Side-chain changes in a nanobody modelled against a bacterial carboxypeptidase regulatory-like domain-containing protein

The target was a bacterial carboxypeptidase regulatory-like domain-containing protein, or possibly one domain of it, with the sequence: MRNVVFAIAILILAACSPNTPTPANSGIEGQVFIGPMCPVVREGEECPDEPYQAALTVNSLTGERIVQVQTDEEGRFRIPLPPGEYILHPESPNRLPFAGDQTVTVVEGSFTQVTVNYDSGIR

The starting nanobody, numbered sequentially along the chain like the target, was: QVQLVESGGGLVQAGGSLRLSCAASGFTIENNNMYWYRQAPGKEREWVAAILSGGSYTEYADSVKGRFTISRDNAKNTVYLQMNSLKPEDTAVYYCYVTRRTFYWGQGTQVTVSA

This is the structural model for those sequences.
């Protein structure tokens, strides 16, 4: 269903081998991080963000839920989607940690790279 | 290359106002959490305000709540700190800060509030 883009690409007969679905070759992928990880940072000190395992929801621009995924333990994700515009919604069950929505454009033949940055609430 | 450049500091009398700017390059502020910190002489750098990615969610340290407002202009890739009702205790170097896999600081802008 996703790769058919039925509302647009009804003429599947010319594009595909008989009855074999074409694998998805577009979507959103990337990694989720959380930071800041230190409440006080002196000049020259390092306190990098950490990978963060999260749930991400993809919505249409009109708010319809399309798919939800869980990242791996390193915060990595790969979401096959047909070309179009989407809202990537990082789930925040509490007020913190928090990450805001991103509007993402998916073009045919590629995965749009997205970094999601959660605020840890550490001050 | 990520770069943050603060401006807008200066000398102001107590009760006055200043607006700080943080011009960002090398990344898009809209998709990142942005912060202001400050460091008074002899003290550690302390958090002042946050503006989170994706929306207008903001948070402030208790010492500045109600007096300072963080905001952003995504078209200019710039974060602001509006500082009202300034007190001598607000005297510090103010730093813009972003964390993106690692952290980046601006060079800072001096704010001096005279009694």
């Amino acid at each position: 269903m996703r790769n058919v883009v039925f509302a647009i690409a009804i003429l599947i007969l010319a594009a595909c081998s008989p009855n074999t679905p074409t694998p998805a070759n577009s979507g959103i992928e990337g990694q989720v991080f959380i930071g800041p990880m230190c409440p006080v940072v002196r000049e020259g000190e390092e306190c990098p963000d950490e990978p963060y395992q999260a749930a991400l929801t993809v919505n249409s621009l009109t708010g319809e839920r399309i798919v939800q995924v869980q990242t791996d333990e390193e915060g990595r994700f790969r979401i096959p989607l047909p070309p179009g515009e989407y809202i990537l919604h990082p789930e925040s069950p509490n007020r913190l940690p928090f990450a805001g929505d991103q509007t993402v454009t998916v073009v045919e033949g590629s995965f749009t790279q997205v970094t999601v940055n959660y605020d840890s609430g550490i001050r | 290359q990520v770069q943050l450049v603060e401006s807008g500091g200066g000398l102001v009398q107590a009760g006055g106002s200043l607006r700080l700017s943080c011009a960002a390059s090398g990344f898009t502020i809209e998709n990142n959490n942005m912060y202001w910190y400050r460091q008074a002489p002899g003290k550690e750098r302390e958090w002042v305000a946050a503006i989170l990615s994706g929306g207008s969610y903001t948070e402030y340290a208790d010492s500045v709540k109600g007096r300072f407002t963080i905001s952003r202009d995504n078209a200019k890739n710039t974060v602001y700190l509006q500082m009202n009702s300034l007190k001598p205790e607000d005297t510090a170097v103010y730093y813009c800060y972003v964390t993106r896999r690692t952290f980046y600081w601006g060079q800072g802008t001096q704010v001096t509030v005279s009694a």

All structures and outcomes described here came from computation, and no affinity was measured.

The starting design served as the initial reference. In the first mutant, E59W replaced a CDR2 glutamate that formed a salt bridge with target R123 but lay near the like charge of target D119. The change was predicted to be tolerated, and the reference stood. W59 only grazed those residues, so relief from repulsion may have offset the lost salt bridge.

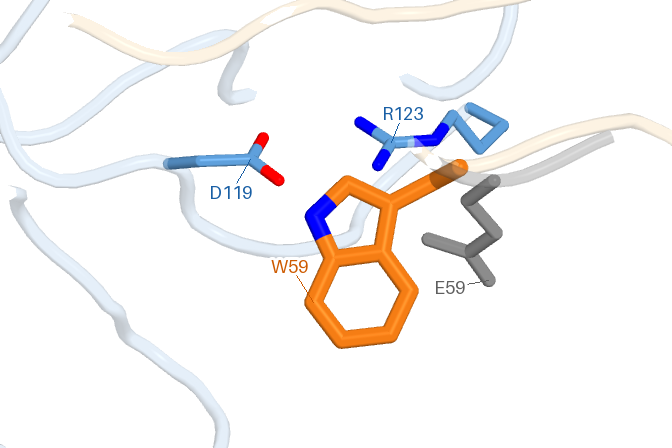
E59W beside target D119 and R123, with the old side chain in gray, the new one in orange and target residues in blue. Each close-up shows one of several predicted models, with close polar atoms joined by dashes; the text counts only contacts that most of the models share.

T99H altered a CDR3 threonine that rested against target G35, P36 and D49 and hydrogen-bonded to D49. This mutant was predicted to bind more weakly. H99 kept those contacts, but binder R101 lost its backbone-to-backbone hydrogen bond with target D49, and binder F103 left target E45. The larger ring probably displaced the neighbouring loop.

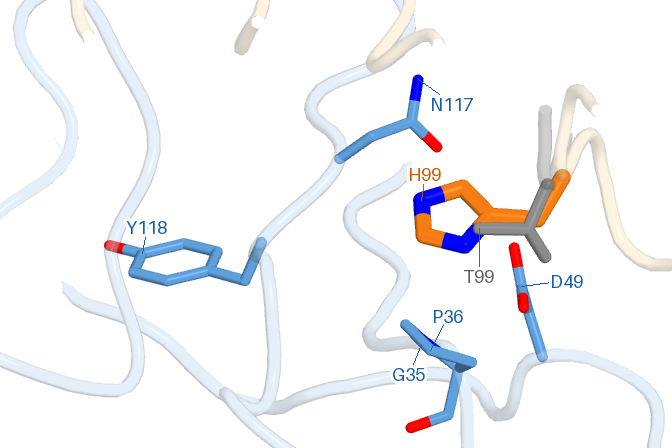
T99H with target G35, P36 and D49.

S53R lay in CDR2, where the serine hydrogen-bonded to the backbone of target G100. The change was predicted to be severely damaging, and the complex could not be modelled reliably. Such a close approach to the target backbone may leave no room for arginine.

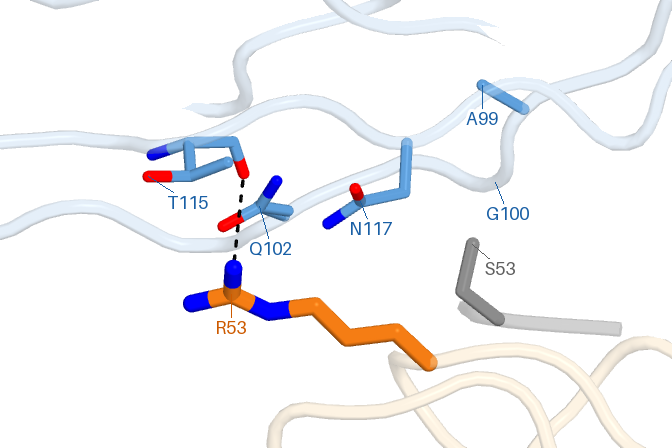
S53R near target A99, G100 and Q102.

R101T removed a CDR3 arginine whose backbone hydrogen-bonded to target D49. Predicted binding was essentially unchanged, so the reference was retained. T101 lacked those bonds and binder T99 lost touch with target P36, but a new contact with the ring of target F33 may have compensated.

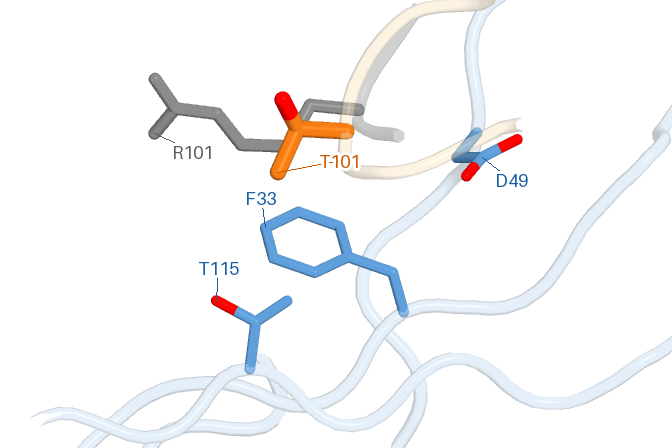
R101T with target F33 and D49.

A50G and F103Y were introduced together. In CDR2, A50 had only brushed target R123, while F103 in CDR3 lay against target V41, E45, E46 and C47. The pair was predicted to be damaging. G50 had no stable partner, and Y103 gave up V41 while hydrogen-bonding to the backbone of target E45 and E46. The added bonds were evidently insufficient, although neither change could be blamed individually.

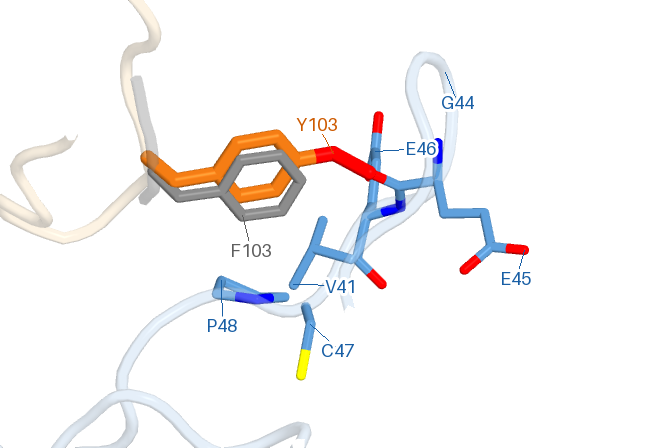
F103Y beside target V41, E45, E46 and C47.

The next mutant combined N32H, at a CDR1 residue in marginal contact with target N117, with T99H, at the threonine facing target G35, P36 and D49. Weaker binding was predicted. Both histidines kept the previous contacts, but binder Y35 lost target P36, and binder F103 lost target E45 and E46. Since T99H was unfavorable alone, it may have accounted for the result.

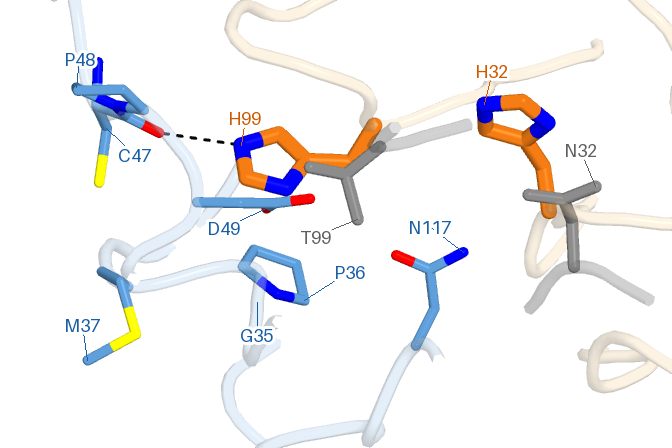
N32H and T99H with target G35, P36, D49 and N117.

L52N changed a CDR2 leucine that leaned against target F98 and D119. The mutant was predicted to bind more weakly than the reference. N52 still touched F98 but no longer D119, and binder T99 lost target P36. A compact, polar amide probably covered this surface less well than leucine.

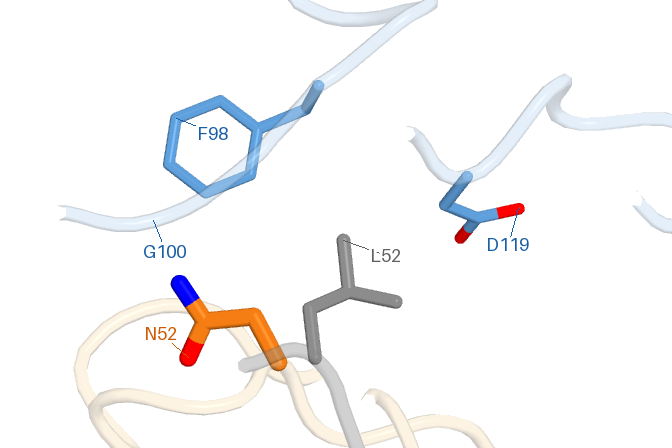
L52N with target F98 and D119.

L52F and T99V together replaced the leucine against target F98 and D119 and the threonine against target G35, P36 and D49. Much weaker binding was predicted. F52 contacted only F98 and V99 only D49, while binder R101 lost its backbone-to-backbone bond to D49. Valine resembles threonine but lacks the hydroxyl, and its hydrogen bond to D49 was gone. That loss may have contributed, but it could not be separated from the added bulk at 52.

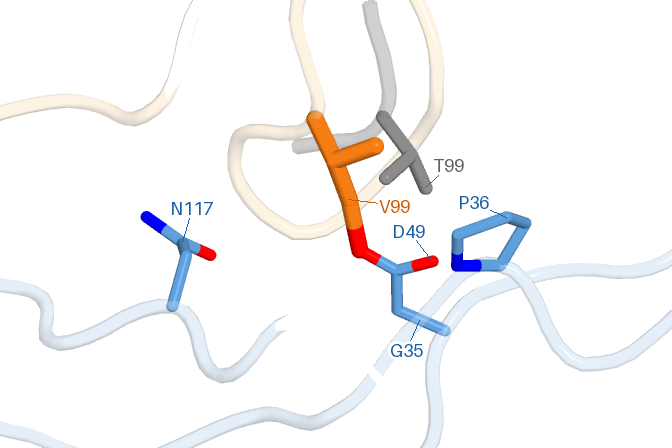
T99V near target G35, P36 and D49.

Y35F removed the hydroxyl from a tyrosine at the end of CDR1 that touched target P36 and hydrogen-bonded to target D119. It was predicted to be tolerated and was not carried forward. F35 lay against target R123 instead, suggesting that the hydrogen bond was dispensable while an aromatic ring remained.

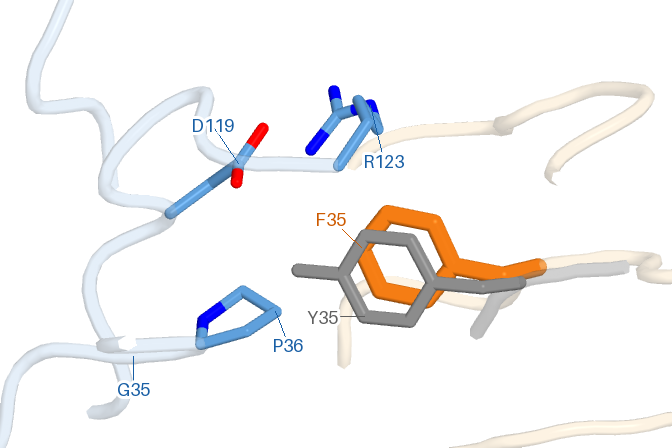
Y35F with target P36, D119 and R123.

Y57L and R101Q changed a CDR2 tyrosine resting on target R95 and the arginine whose backbone bonded to target D49. This mutant was predicted to bind more tightly and became the reference. L57 contacted target F98, and Q101 reached target F33 while preserving the bonds to D49, although binder Y35 lost target P36. Either new contact with an aromatic ring could have helped by burying nonpolar surface, and neither change was tested alone.

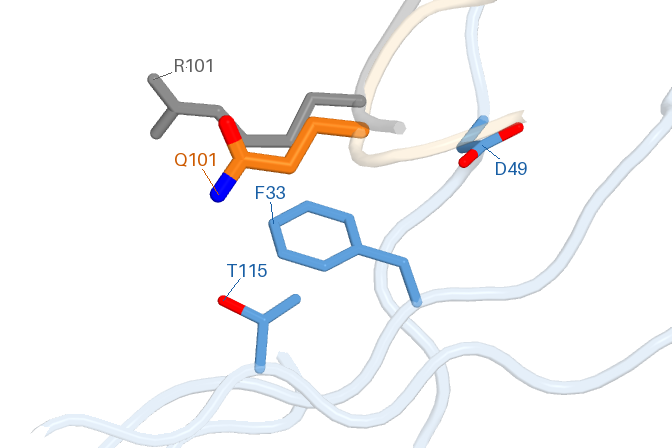
R101Q with target F33 and D49.

On this background, L52F was paired with G54L in CDR2. L52 had touched target F98 and D119, and G54 had skimmed target G100 and D101. The combination was predicted to be highly damaging. F52 kept both partners and L54 met target D101 and Q102, but binder T99 lost target G35, and the salt bridge from binder R45 to target E43 broke. Added bulk in CDR2 may have shifted the nanobody, with the share of each change unresolved.

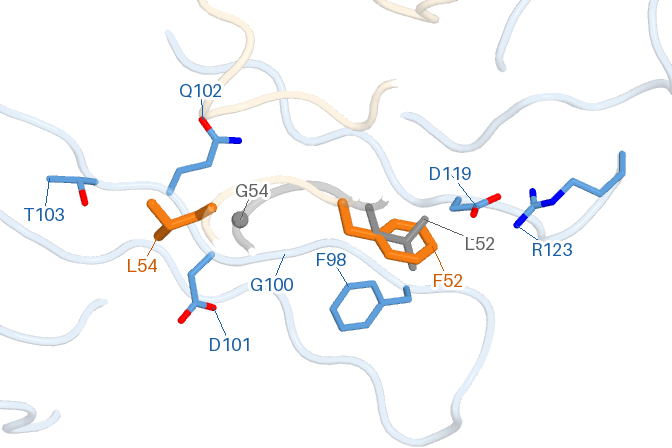
L52F and G54L with target F98, D101, Q102 and D119.

T102V replaced a CDR3 threonine that made only faint contact with target P48 and D49. The change was predicted to be advantageous and joined Y57L and R101Q in the reference. V102 had no persistent target contact, and the salt bridge between binder R45 and target E43 was lost. The contacts therefore did not explain the gain, though an effect on loop shape was possible.

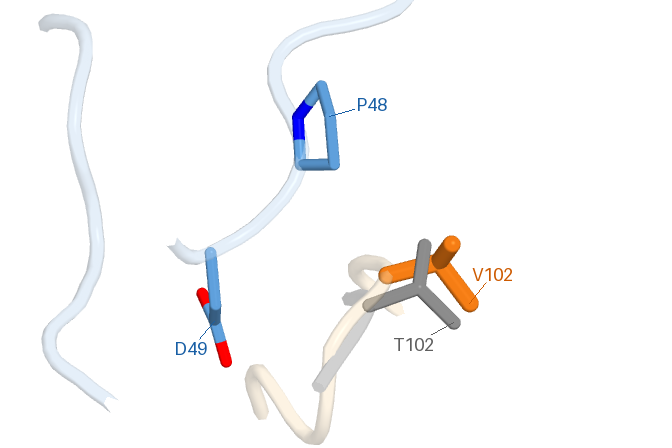
T102V near target P48 and D49.

T58K placed a positive charge at a CDR2 position with no regular target partner. The mutant was predicted to bind about as tightly as the reference, which was kept. K58 also stayed clear of the target. Binder E59 gained a salt bridge to target R95 while binder E44 lost one to target R42, and these shifts may have cancelled.

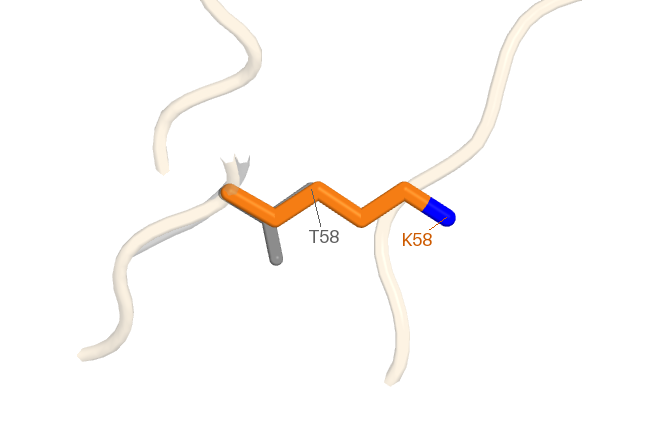
T58K, with no target residue close enough to be drawn.

T99Y put an aromatic ring in place of the threonine seated against target G35, P36 and D49. Binding was predicted to be far weaker, and no dependable arrangement of the complex emerged. Together with the histidine mutants, this suggested a site too confined for a ring.

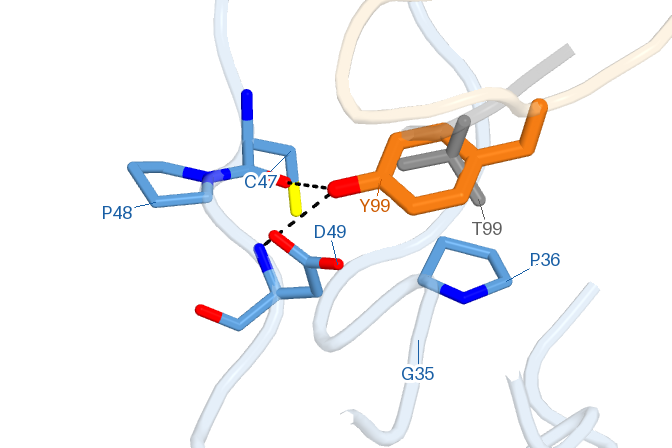
T99Y with target G35, P36 and D49.

Q101N shortened by one methylene the glutamine that touched target F33 and bonded through its backbone to target D49. This was predicted to be strongly damaging. N101 retained the bonds to D49 but missed F33, while binder F103 regained target C47. The lost reach may have mattered, but it did not fully explain so large an effect, since the original arginine had also lacked the F33 contact.

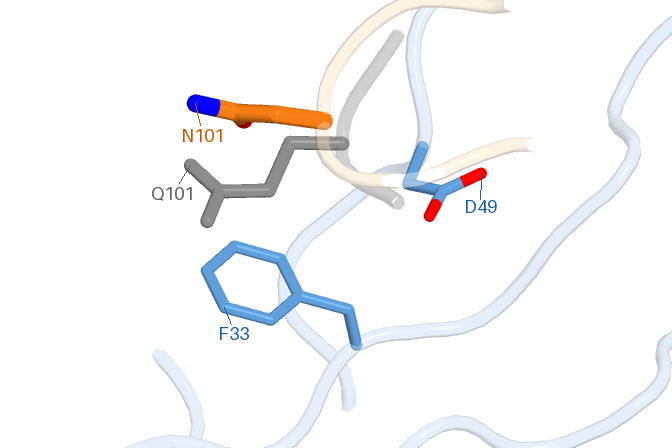
Q101N with target F33 and D49.

F103S removed the CDR3 ring that lay against target V41, E45 and E46. Tighter binding was predicted, and the mutant became the reference. S103 made no lasting target contact, so the gain had no direct explanation at the interface. A small polar residue may have let this acidic target loop settle more comfortably, which would also fit the earlier result for the mutant containing F103Y.

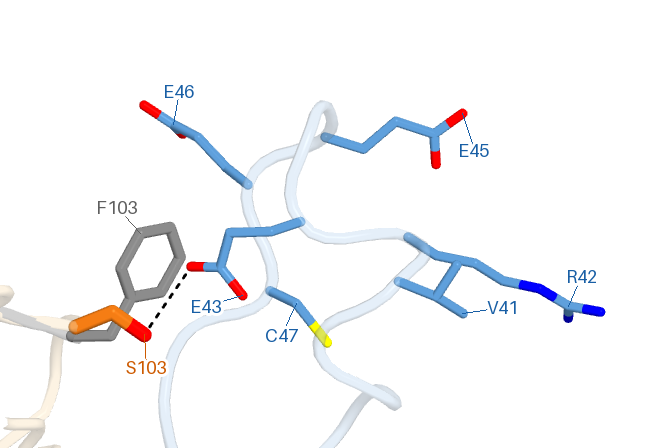
F103S beside target V41, E45 and E46.

L52K introduced a charge at the leucine against target F98 and D119. The change was predicted to be tolerated, with no clear gain, and was not retained. K52 kept both contacts, probably through its long aliphatic stem, and formed a salt bridge with D119. Its proximity to the positive charge of target R123 may have cancelled that benefit.

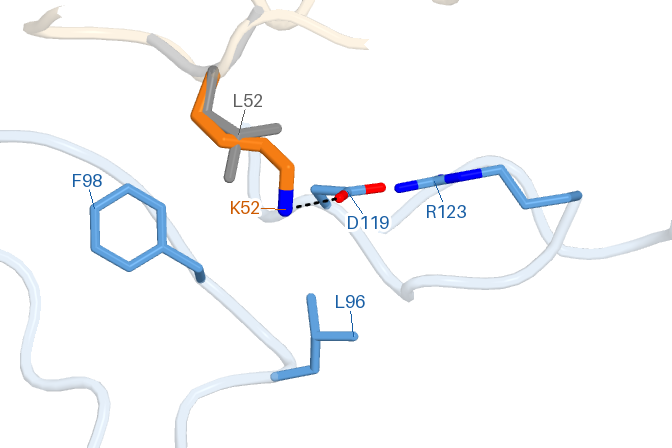
L52K with target F98, D119 and R123.

The best design overall carried Y57L, R101Q, T102V and F103S. It was predicted to bind far more tightly than the starting nanobody, and its interface was modelled with confidence. Its sequence was: QVQLVESGGGLVQAGGSLRLSCAASGFTIENNNMYWYRQAPGKEREWVAAILSGGSLTEYADSVKGRFTISRDNAKNTVYLQMNSLKPEDTAVYYCYVTRQVSYWGQGTQVTVSA

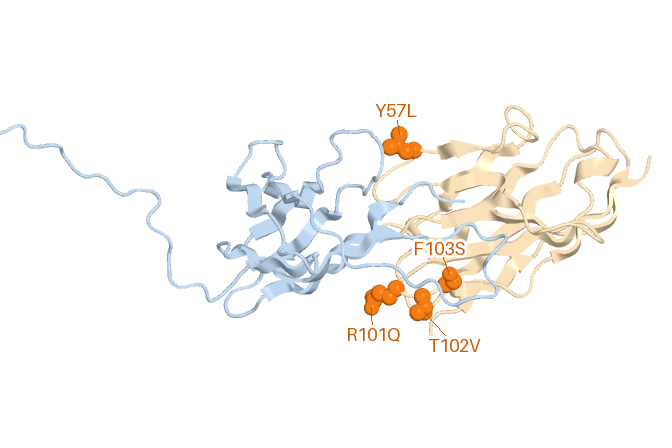
The final complex, with the target in pale blue, the binder in pale orange and side chains that differ from the start as orange spheres.

In the final model, CDR1 and CDR2 met the target's strands and the loop around F98. Binder N31 touched target Q102, binder N32 and N33 hydrogen-bonded to target N117, and binder Y35 bonded to target D119. Target R123 lay against binder Y35 and W47 and paired with binder E59. CDR3 engaged target F33, G35, P36 and D49, while framework residues Y37, R45 and W105 gathered around target V40.

The predictions favored small hydroxyl-bearing residues at the closest approaches: serine at binder position 53, against the backbone of target G100, and threonine at 99, bonded to target D49. Beside target F98, they favored leucine or lysine at 52. The preferred design also had leucine at 57 and glutamine at 101, the latter reaching target F33 while its backbone held D49, although these two were supported only as a pair. Valine at 102 and serine at 103 were favored without stable target contacts, and positions 35, 58 and 59 each accepted the substitution tried.

The predictions argued against arginine at 53, rings at 99 and asparagine at 52 or 101. Phenylalanine at 52, leucine at 54 and valine at 99 were suspect, but appeared only in double mutants. Overall, the models favored a close fit around target G100 and D49 and coverage of the aromatic residues F33 and F98, with no evident reward for bulk against the target loop from V41 to C47.